A minibinder for KRR-R motif-containing protein 1

Our target is KRR-R motif-containing protein 1 from Lotharella, possibly just one domain of it. The site is a mostly helical surface where greasy and aromatic side chains lie among lysines. Nobody has measured binding here: every structure and every effect comes from computation.

Here is the target: MVCIYQNVFSILYPKYREIYLLKRWNNIQEIMKNYDLEIEIHKVSRIINVKNSMYIRNIYLLIKGRDFLRLIVRSVPLSIAKKIFDDNITYCILKINLFFKKKKRYDKRNIYKWKKEYLIIKVLEFISGCNIITRGNSICIIGGQESINILLNMINKSNKKLNYLKLLQLFIKINNNR

And here is the starting binder, 64 residues with three helices: DDDDDDLEDEIEQFFKMIFKGSDDSEDPDKIMKRMLKFIKKIAKKYGISKKTAAKFAFILIKIL

In silico complex, binder last:
């Protein structure tokens, strides 16, 4: 019978990520092995295949493995990306201009601007408990769905022009609301 | 009221504490340490949680 008894997901990776993937391949395999997942890299087509181990069929873990690889391809560190295997942890990928002004790139010579952007990321991580990883024009947010929702809500509300009294009243109100 | 004046002072202290130091090769972790110190001060001053004070700090950074 030629019917496949396992599902396979394929993840395309960019060429500039290939050296990293090959250098860390054994580490990635060991992490995936802990969840009964097998991975294969195909350099010609630049894909990574992930499937359940021959004996185990767990579509939930297979989907988590797919998501883990998607994060790795997008330059999320292994230590953070492996959190996706925890129950209730998910991810969200956004464009960087949702966090910062459009078309204004991080300017290394503008120390004030990059310090502001760094602080925004770190304070948001502190408030939400999420990990926030930036690379190029994208931002990966990793955490529980509720924590991601809190973070997204704060970003949306930050565009409002509030006076300082209203800011303080808002903070007091939020502290009383769970 | 008097609360309005206190908030304006806290904003000024925020800018001074975060950006008063050297602009050059400063370790980004030192910047975050100063931010955490500011968050603790706000939480104590207004009797609110550190998480709530951090939300306040985020809005202050955004206003910059």
């Amino acid at each position: 019978m030629v019917c496949i008894y396992q599902n396979v997901f394929s993840i395309l990776y960019p060429k500039y990520r290939e050296i990293y993937l090959l250098k860390r391949w054994n580490n990635i395999q060991e992490i995936m092995k802990n969840y009964d997942l097998e991975i294969e890299i195909h350099k010609v087509s630049r894909i990574i295949n992930v499937k359940n181990s021959m004996y185990i069929r767990n579509i939930y873990l297979l989907i988590k493995g797919r998501d883990f690889l998607r994060l790795i391809v997008r330059s999320v560190p292994l230590s953070i990306a492996k959190k996706i295997f925890d129950d209730n942890i998910t991810y969200c990928i956004l464009k960087i201009n949702l966090f910062f002004k459009k078309k204004k790139r991080y300017d290394k010579r503008n120390i004030y601007k990059w310090k502001k952007e760094y602080l925004i990321i770190k304070v948001l991580e502190f408030i939400s408990g999420c990990n926030i990883i930036t690379r190029g024009n994208s931002i990966c947010i990793i955490g529980g769905q509720e924590s991601i929702n809190i973070l997204l809500n704060m970003i949306n509300k930050s565009n409002k022009k509030l006076n300082y009294l209203k800011l303080l009243q808002l903070f007091i109100k939020i502290n009383n609301n769970r | 009221d008097d609360d309005d004046d206190d908030l304006e002072d806290e904003i000024e202290q925020f800018f001074k504490m975060i950006f008063k130091g050297s602009d050059d090769s400063e370790d980004p972790d030192k910047i975050m340490k100063r931010m955490l110190k500011f968050i603790k001060k706000i939480a104590k001053k207004y009797g609110i949680s550190k998480k709530t004070a951090a939300k306040f700090a985020f809005i202050l950074i955004k206003i910059l």

Residues numbered up to 64 are the binder's, and all higher numbers are the target's. We compare each variant with the incumbent, the best design so far.

We begin with K55→Y + K62→P, both in the third helix, where K55 lies against I127 and M154 and K62 against S158. Once these replacements are in the sequence, predicted affinity is lower. The binder has no reliable placement, perhaps because proline disrupts the helix. The starting design stays.

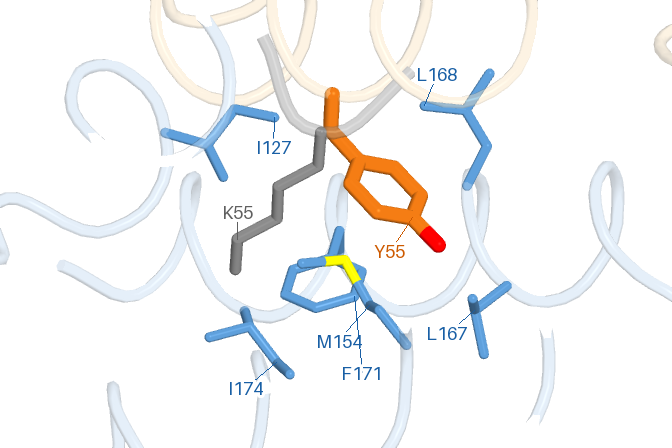
K55→Y near the target's I127, M154 and F171, with the old side chain gray, the new one orange and target residues blue. Each close-up shows one of several predicted models, with close polar atoms joined by dashes; the discussion ignores those that don't recur across predictions.

Next comes D5→E + M35→K + K55→I. D5 has no regular partner, M35 in the second helix rests on L119 and V123, and K55 meets I127 and M154. According to the prediction, this variant binds worse than the incumbent. Its position is uncertain; a charge facing two greasy residues is one plausible cause.

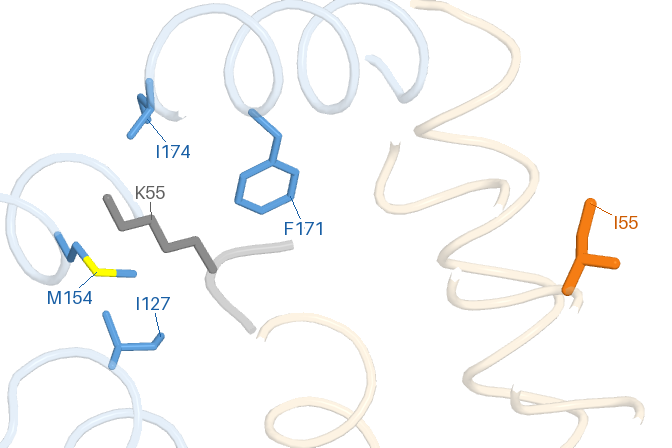
K55→I, overlaid on the earlier pose, with I127, M154 and F171.

In L7→Y + I61→D, the first helix's L7 starts against Y164, and I61 among K116, L119, I120 and V123. The variant shows reduced binding in the model. No clear arrangement emerges, possibly because burying aspartate among hydrocarbon side chains is costly.

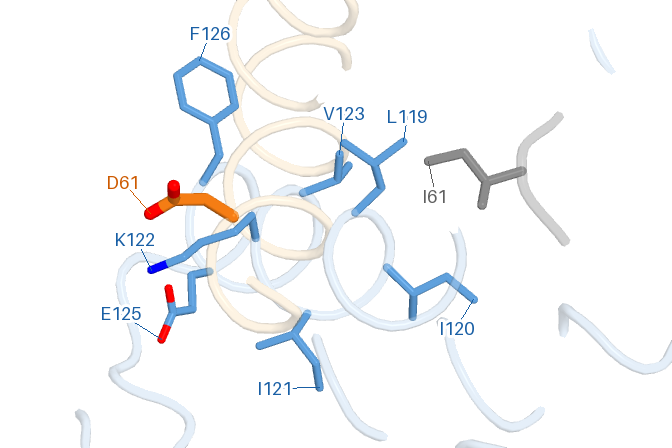
I61→D, overlaid on the earlier pose, with L119, I120 and V123.

Now take S22→E + L36→R + I63→V. The backbone of loop residue S22 hydrogen-bonds to K115, L36 touches F126, and I63 touches Y164. With these replacements, the predicted interaction is undermined. The docking is unresolved, though arginine and the shorter valine may both give up nonpolar contact.

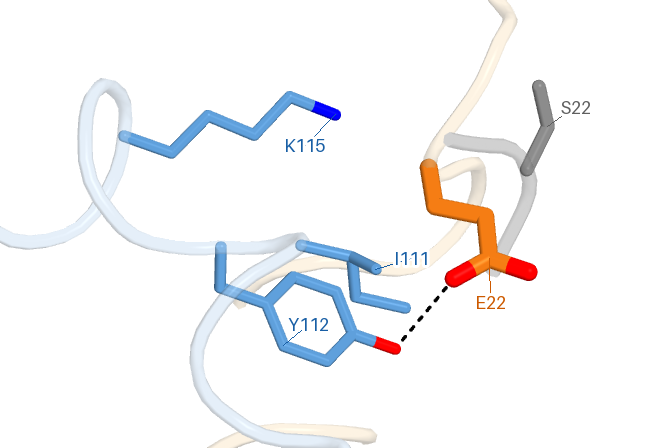
S22→E with I111, Y112 and K115.

Then we have Y46→F + K51→Y + L64→M. Y46 makes no lasting target contact, K51 leans on I127, and the terminal L64 on K116. This combination is expected to weaken the complex. It yields no dependable structure, and the contacts don't say why.

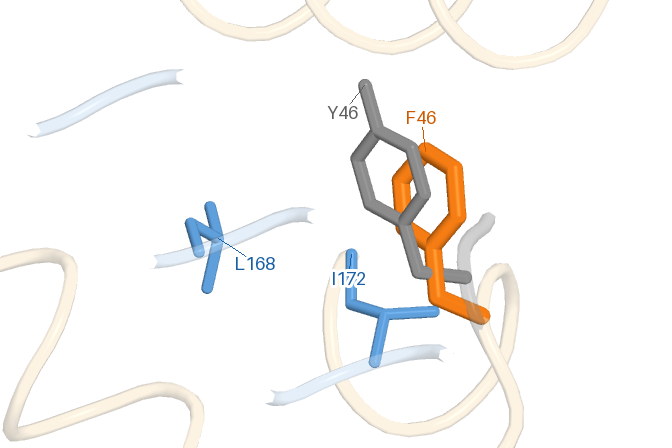
Y46→F with L168 and I172.

Consider D29→K + F56→V + I61→L. D29, in the second helix, hydrogen-bonds to Y118; F56 meets F171; I61 contacts K116, L119, I120 and V123. With all three in place, computed affinity is far higher, and this becomes the incumbent. K29 only grazes Y118, while I31 now reaches it. V56 keeps F171, and L61 keeps L119 and I120. Perhaps the reshaped greasy side chains seat the third helix better, but we cannot divide the credit.

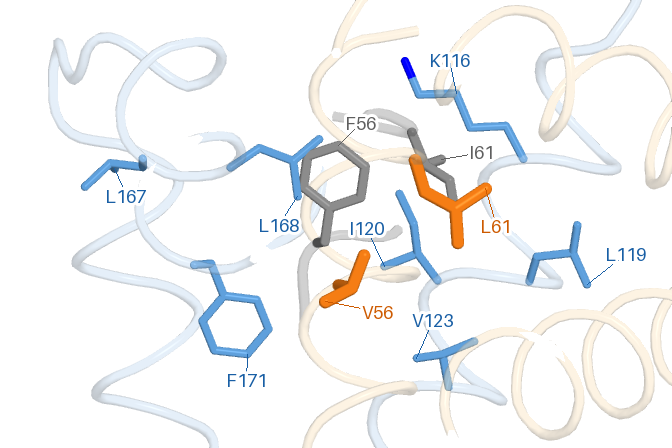
I61→L and F56→V with L119, I120, V123 and F171.

On that background comes M17→K + F19→L, in the first helix. M17 has no stable partner, while F19 touches Y112, K115 and L119. The prediction has this variant binding better, so both replacements carry forward. K17 stays off the target, and L19 contacts Y112, K115 and K116. The binder shifts: F15 gains L119, D4 gains I172, and P28's backbone bonds to Y118, while L7 leaves L168 and S22 and D23 lose bonds to K115. The smaller leucine may permit this reseating, although K17 could contribute.

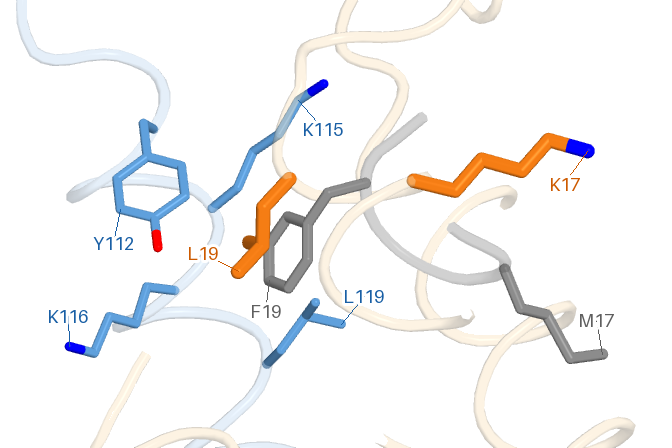
F19→L and M17→K, the old binder overlaid on the new pose, with Y112, K115, K116 and L119.

Next is L19→I + A54→H. L19 sits against Y112, K115 and K116, and the third helix's A54 against F126 and I127. Modelled binding is sharply reduced. The binder finds no definite seat; histidine may be too large for alanine's space, or isoleucine may branch too near the backbone.

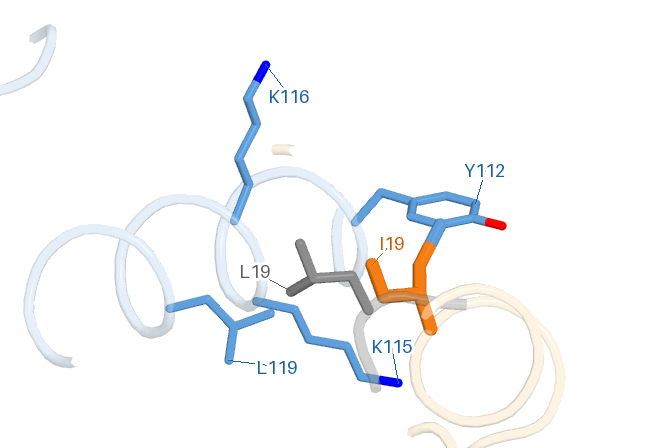
L19→I with Y112, K115, K116 and L119.

In S22→N + T52→S, S22 by now just brushes K115, and T52 both touches and hydrogen-bonds to N175. The predicted interaction is essentially undisturbed, and the incumbent stays. N22 has no consistent contact, and I59 loses Y164. S52 keeps both links to N175, suggesting that threonine's methyl is dispensable.

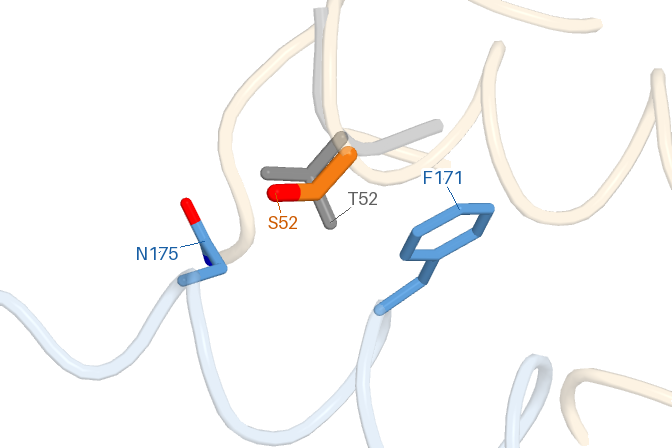
T52→S with F171 and N175.

We turn to F15→Y + P28→A + I63→F. F15 rests on L119, P28 lies against Y118 and bonds to it through the backbone, and I63 meets Y164. Expect a much weaker complex, says the model. No trustworthy pose results. An added hydroxyl, a lost proline ring or extra bulk could each be responsible.

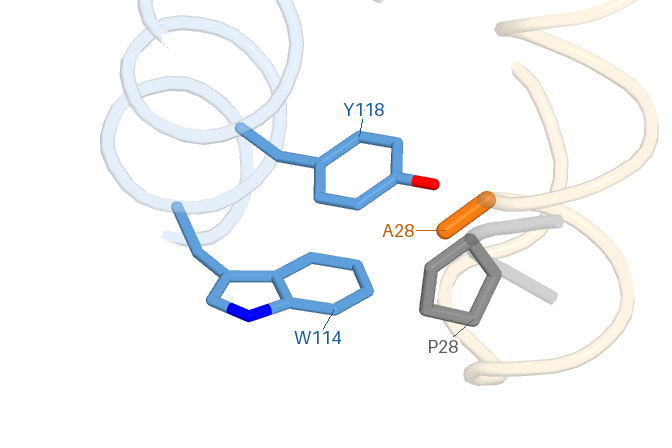
P28→A with W114 and Y118.

P28→V + L36→S alters the second helix's contacts with Y118 and F126, respectively. Once both are in, predicted affinity is far lower. The placement is uncertain. Proline may help start this helix, and serine offers an aromatic ring little greasy surface.

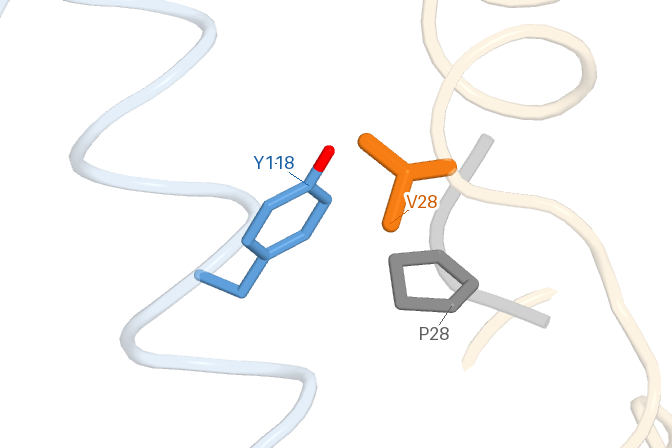
P28→V with Y118.

E26→K + L64→F involves two loop residues: E26 forms a salt bridge with K115, and L64's backbone bonds to Y112. By the prediction, this variant binds much worse than the incumbent. It has no settled orientation. The charge reversal plausibly turns attraction into repulsion, though phenylalanine may also matter.

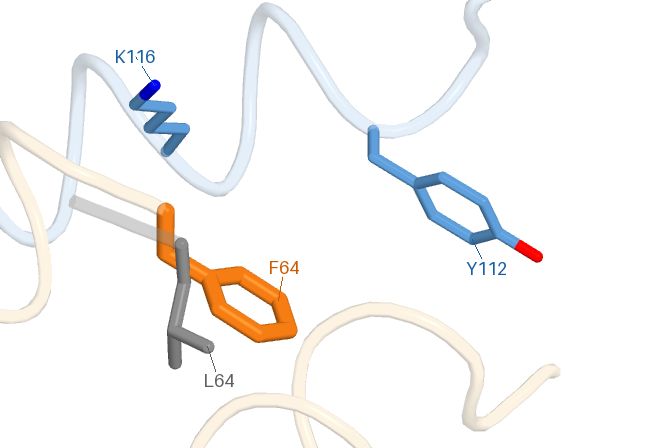
L64→F with Y112 and K116.

Now M35→R + K55→M. M35 spans L119, K122 and V123, and K55 touches I127, M154 and F171. The variant shows greatly reduced binding in the calculation. Its geometry is unresolved. Like lysine earlier, arginine at 35 brings positive charge to a greasy patch beside K122, a likely mismatch.

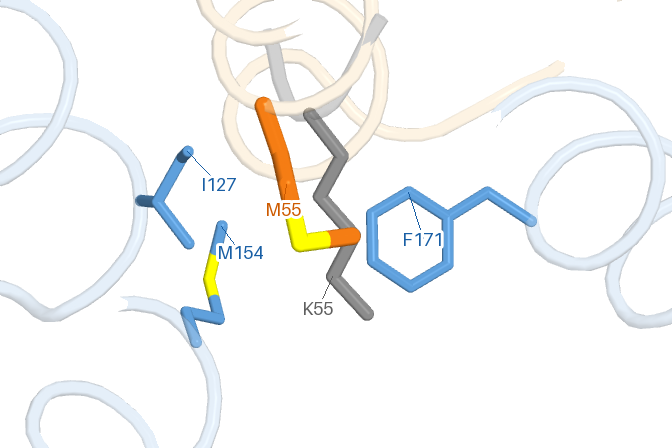
K55→M, overlaid on the earlier pose, with I127, M154 and F171.

With F15→V + G21→W, we replace the ring resting on L119 and a loop glycine that skims K115. The computed interaction is severely undermined. No convincing complex appears; valine may fall short of L119, or the loop may need glycine's flexibility.

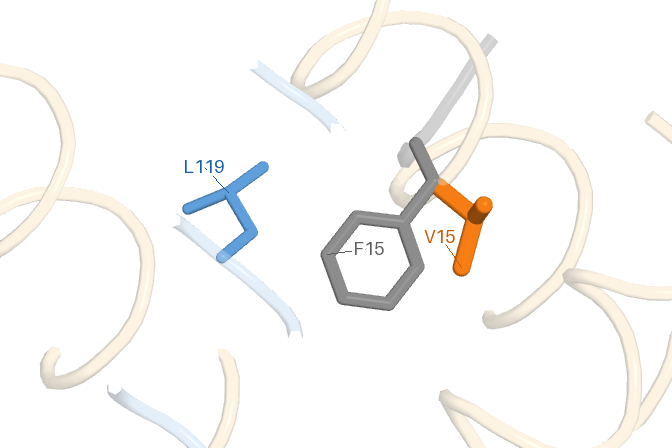
F15→V, overlaid on the earlier pose, with L119.

F15→V + I31→V + A54→I touches all three helices. F15 and I31 both contact L119, and A54 faces F126 and I127. These replacements are expected to weaken the complex greatly. The model cannot place the binder reliably. Two side chains shrink and one grows, potentially leaving gaps and crowding.

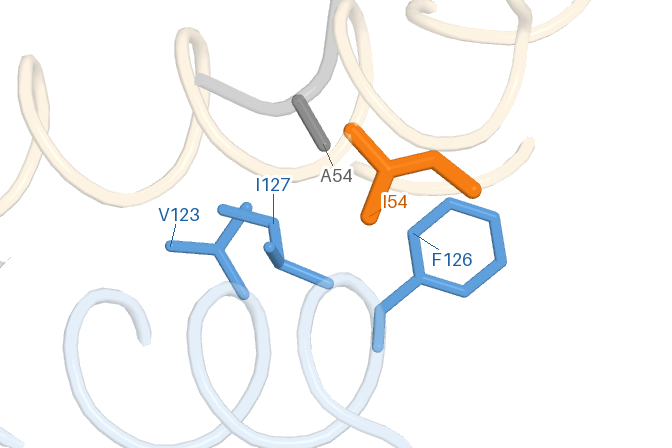
A54→I, overlaid on the earlier pose, with V123, F126 and I127.

Next, K55→I + K62→L. K55 meets I127, M154 and F171. K62 lies against I120 and S158, hydrogen-bonds to N159, and bonds through its backbone to K116. With this pair, predicted affinity is higher, and we have a new incumbent. I55 contacts I127, F171, I172 and N175, while L62 keeps only S158. E8 gains a hydrogen bond to Y164 and K51 reaches N175, though D4, T52 and V56 each shed a contact. Removing charges from a greasy face probably helps. Since K55→I also appeared in a losing variant, its companions or background evidently matter.

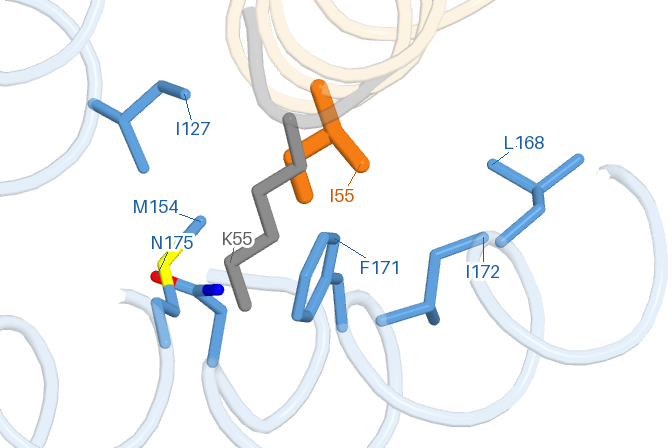
K55→I with I127, F171, I172 and N175.

Then comes D24→V + I55→Q + I59→M. Loop residue D24 touches I111; I55 meets I127, F171, I172 and N175; I59 meets Y164, L167, L168 and F171. According to the prediction, this variant binds far worse than the incumbent. V24 keeps I111, but Q55 retains only I127, and M59 only Y164 and L168. E8 loses Y164 and F58 loses V123, despite new contacts from I31, K51 and T52. Both third-helix positions let go of F171, which may explain the drop.

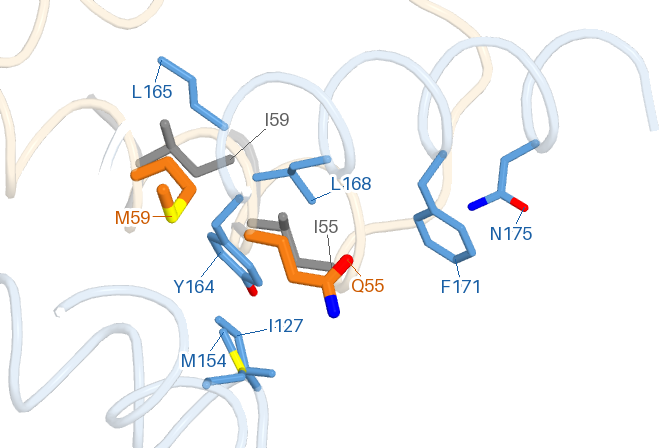
I55→Q and I59→M with I127, Y164, L168 and F171.

The best design overall therefore carries M17→K + F19→L + D29→K + K55→I + F56→V + I61→L + K62→L. It is predicted to bind far better than the start, with a confidently modelled interface.

Its sequence is: DDDDDDLEDEIEQFFKKILKGSDDSEDPKKIMKRMLKFIKKIAKKYGISKKTAAIVAFILLLIL

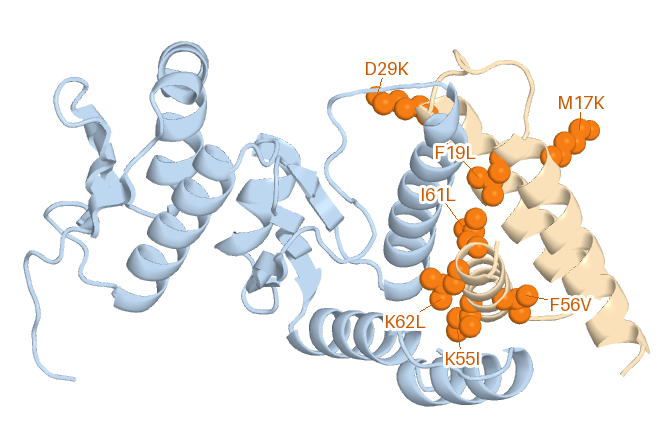
The final complex, target pale blue and binder pale orange, with side chains that differ from the start as orange spheres.

So what does this target want? Remembering that the replacements always came in groups, the predictions favor a broad nonpolar face. On the third helix, that means isoleucines at 55 and 59 against F171, valine at 56, and leucines at 61 and 62. F58, never varied, reaches across F99, I120, V123, L124, M154 and F171, and position 54 seems best kept small. From the other helices, the predictions favor F15, I31 and M35 around L119, L19 beside Y112, P28 against Y118, and L36 against F126.

Polar groups appear to suit the rim: E8 by Y164, an acid at 26 near K115, and threonine or serine at 52. The predictions caution against charge at 35 or 61, polar residues at 36, glutamine at 55, bulk at 54, replacing F15 or P28, and proline within the third helix.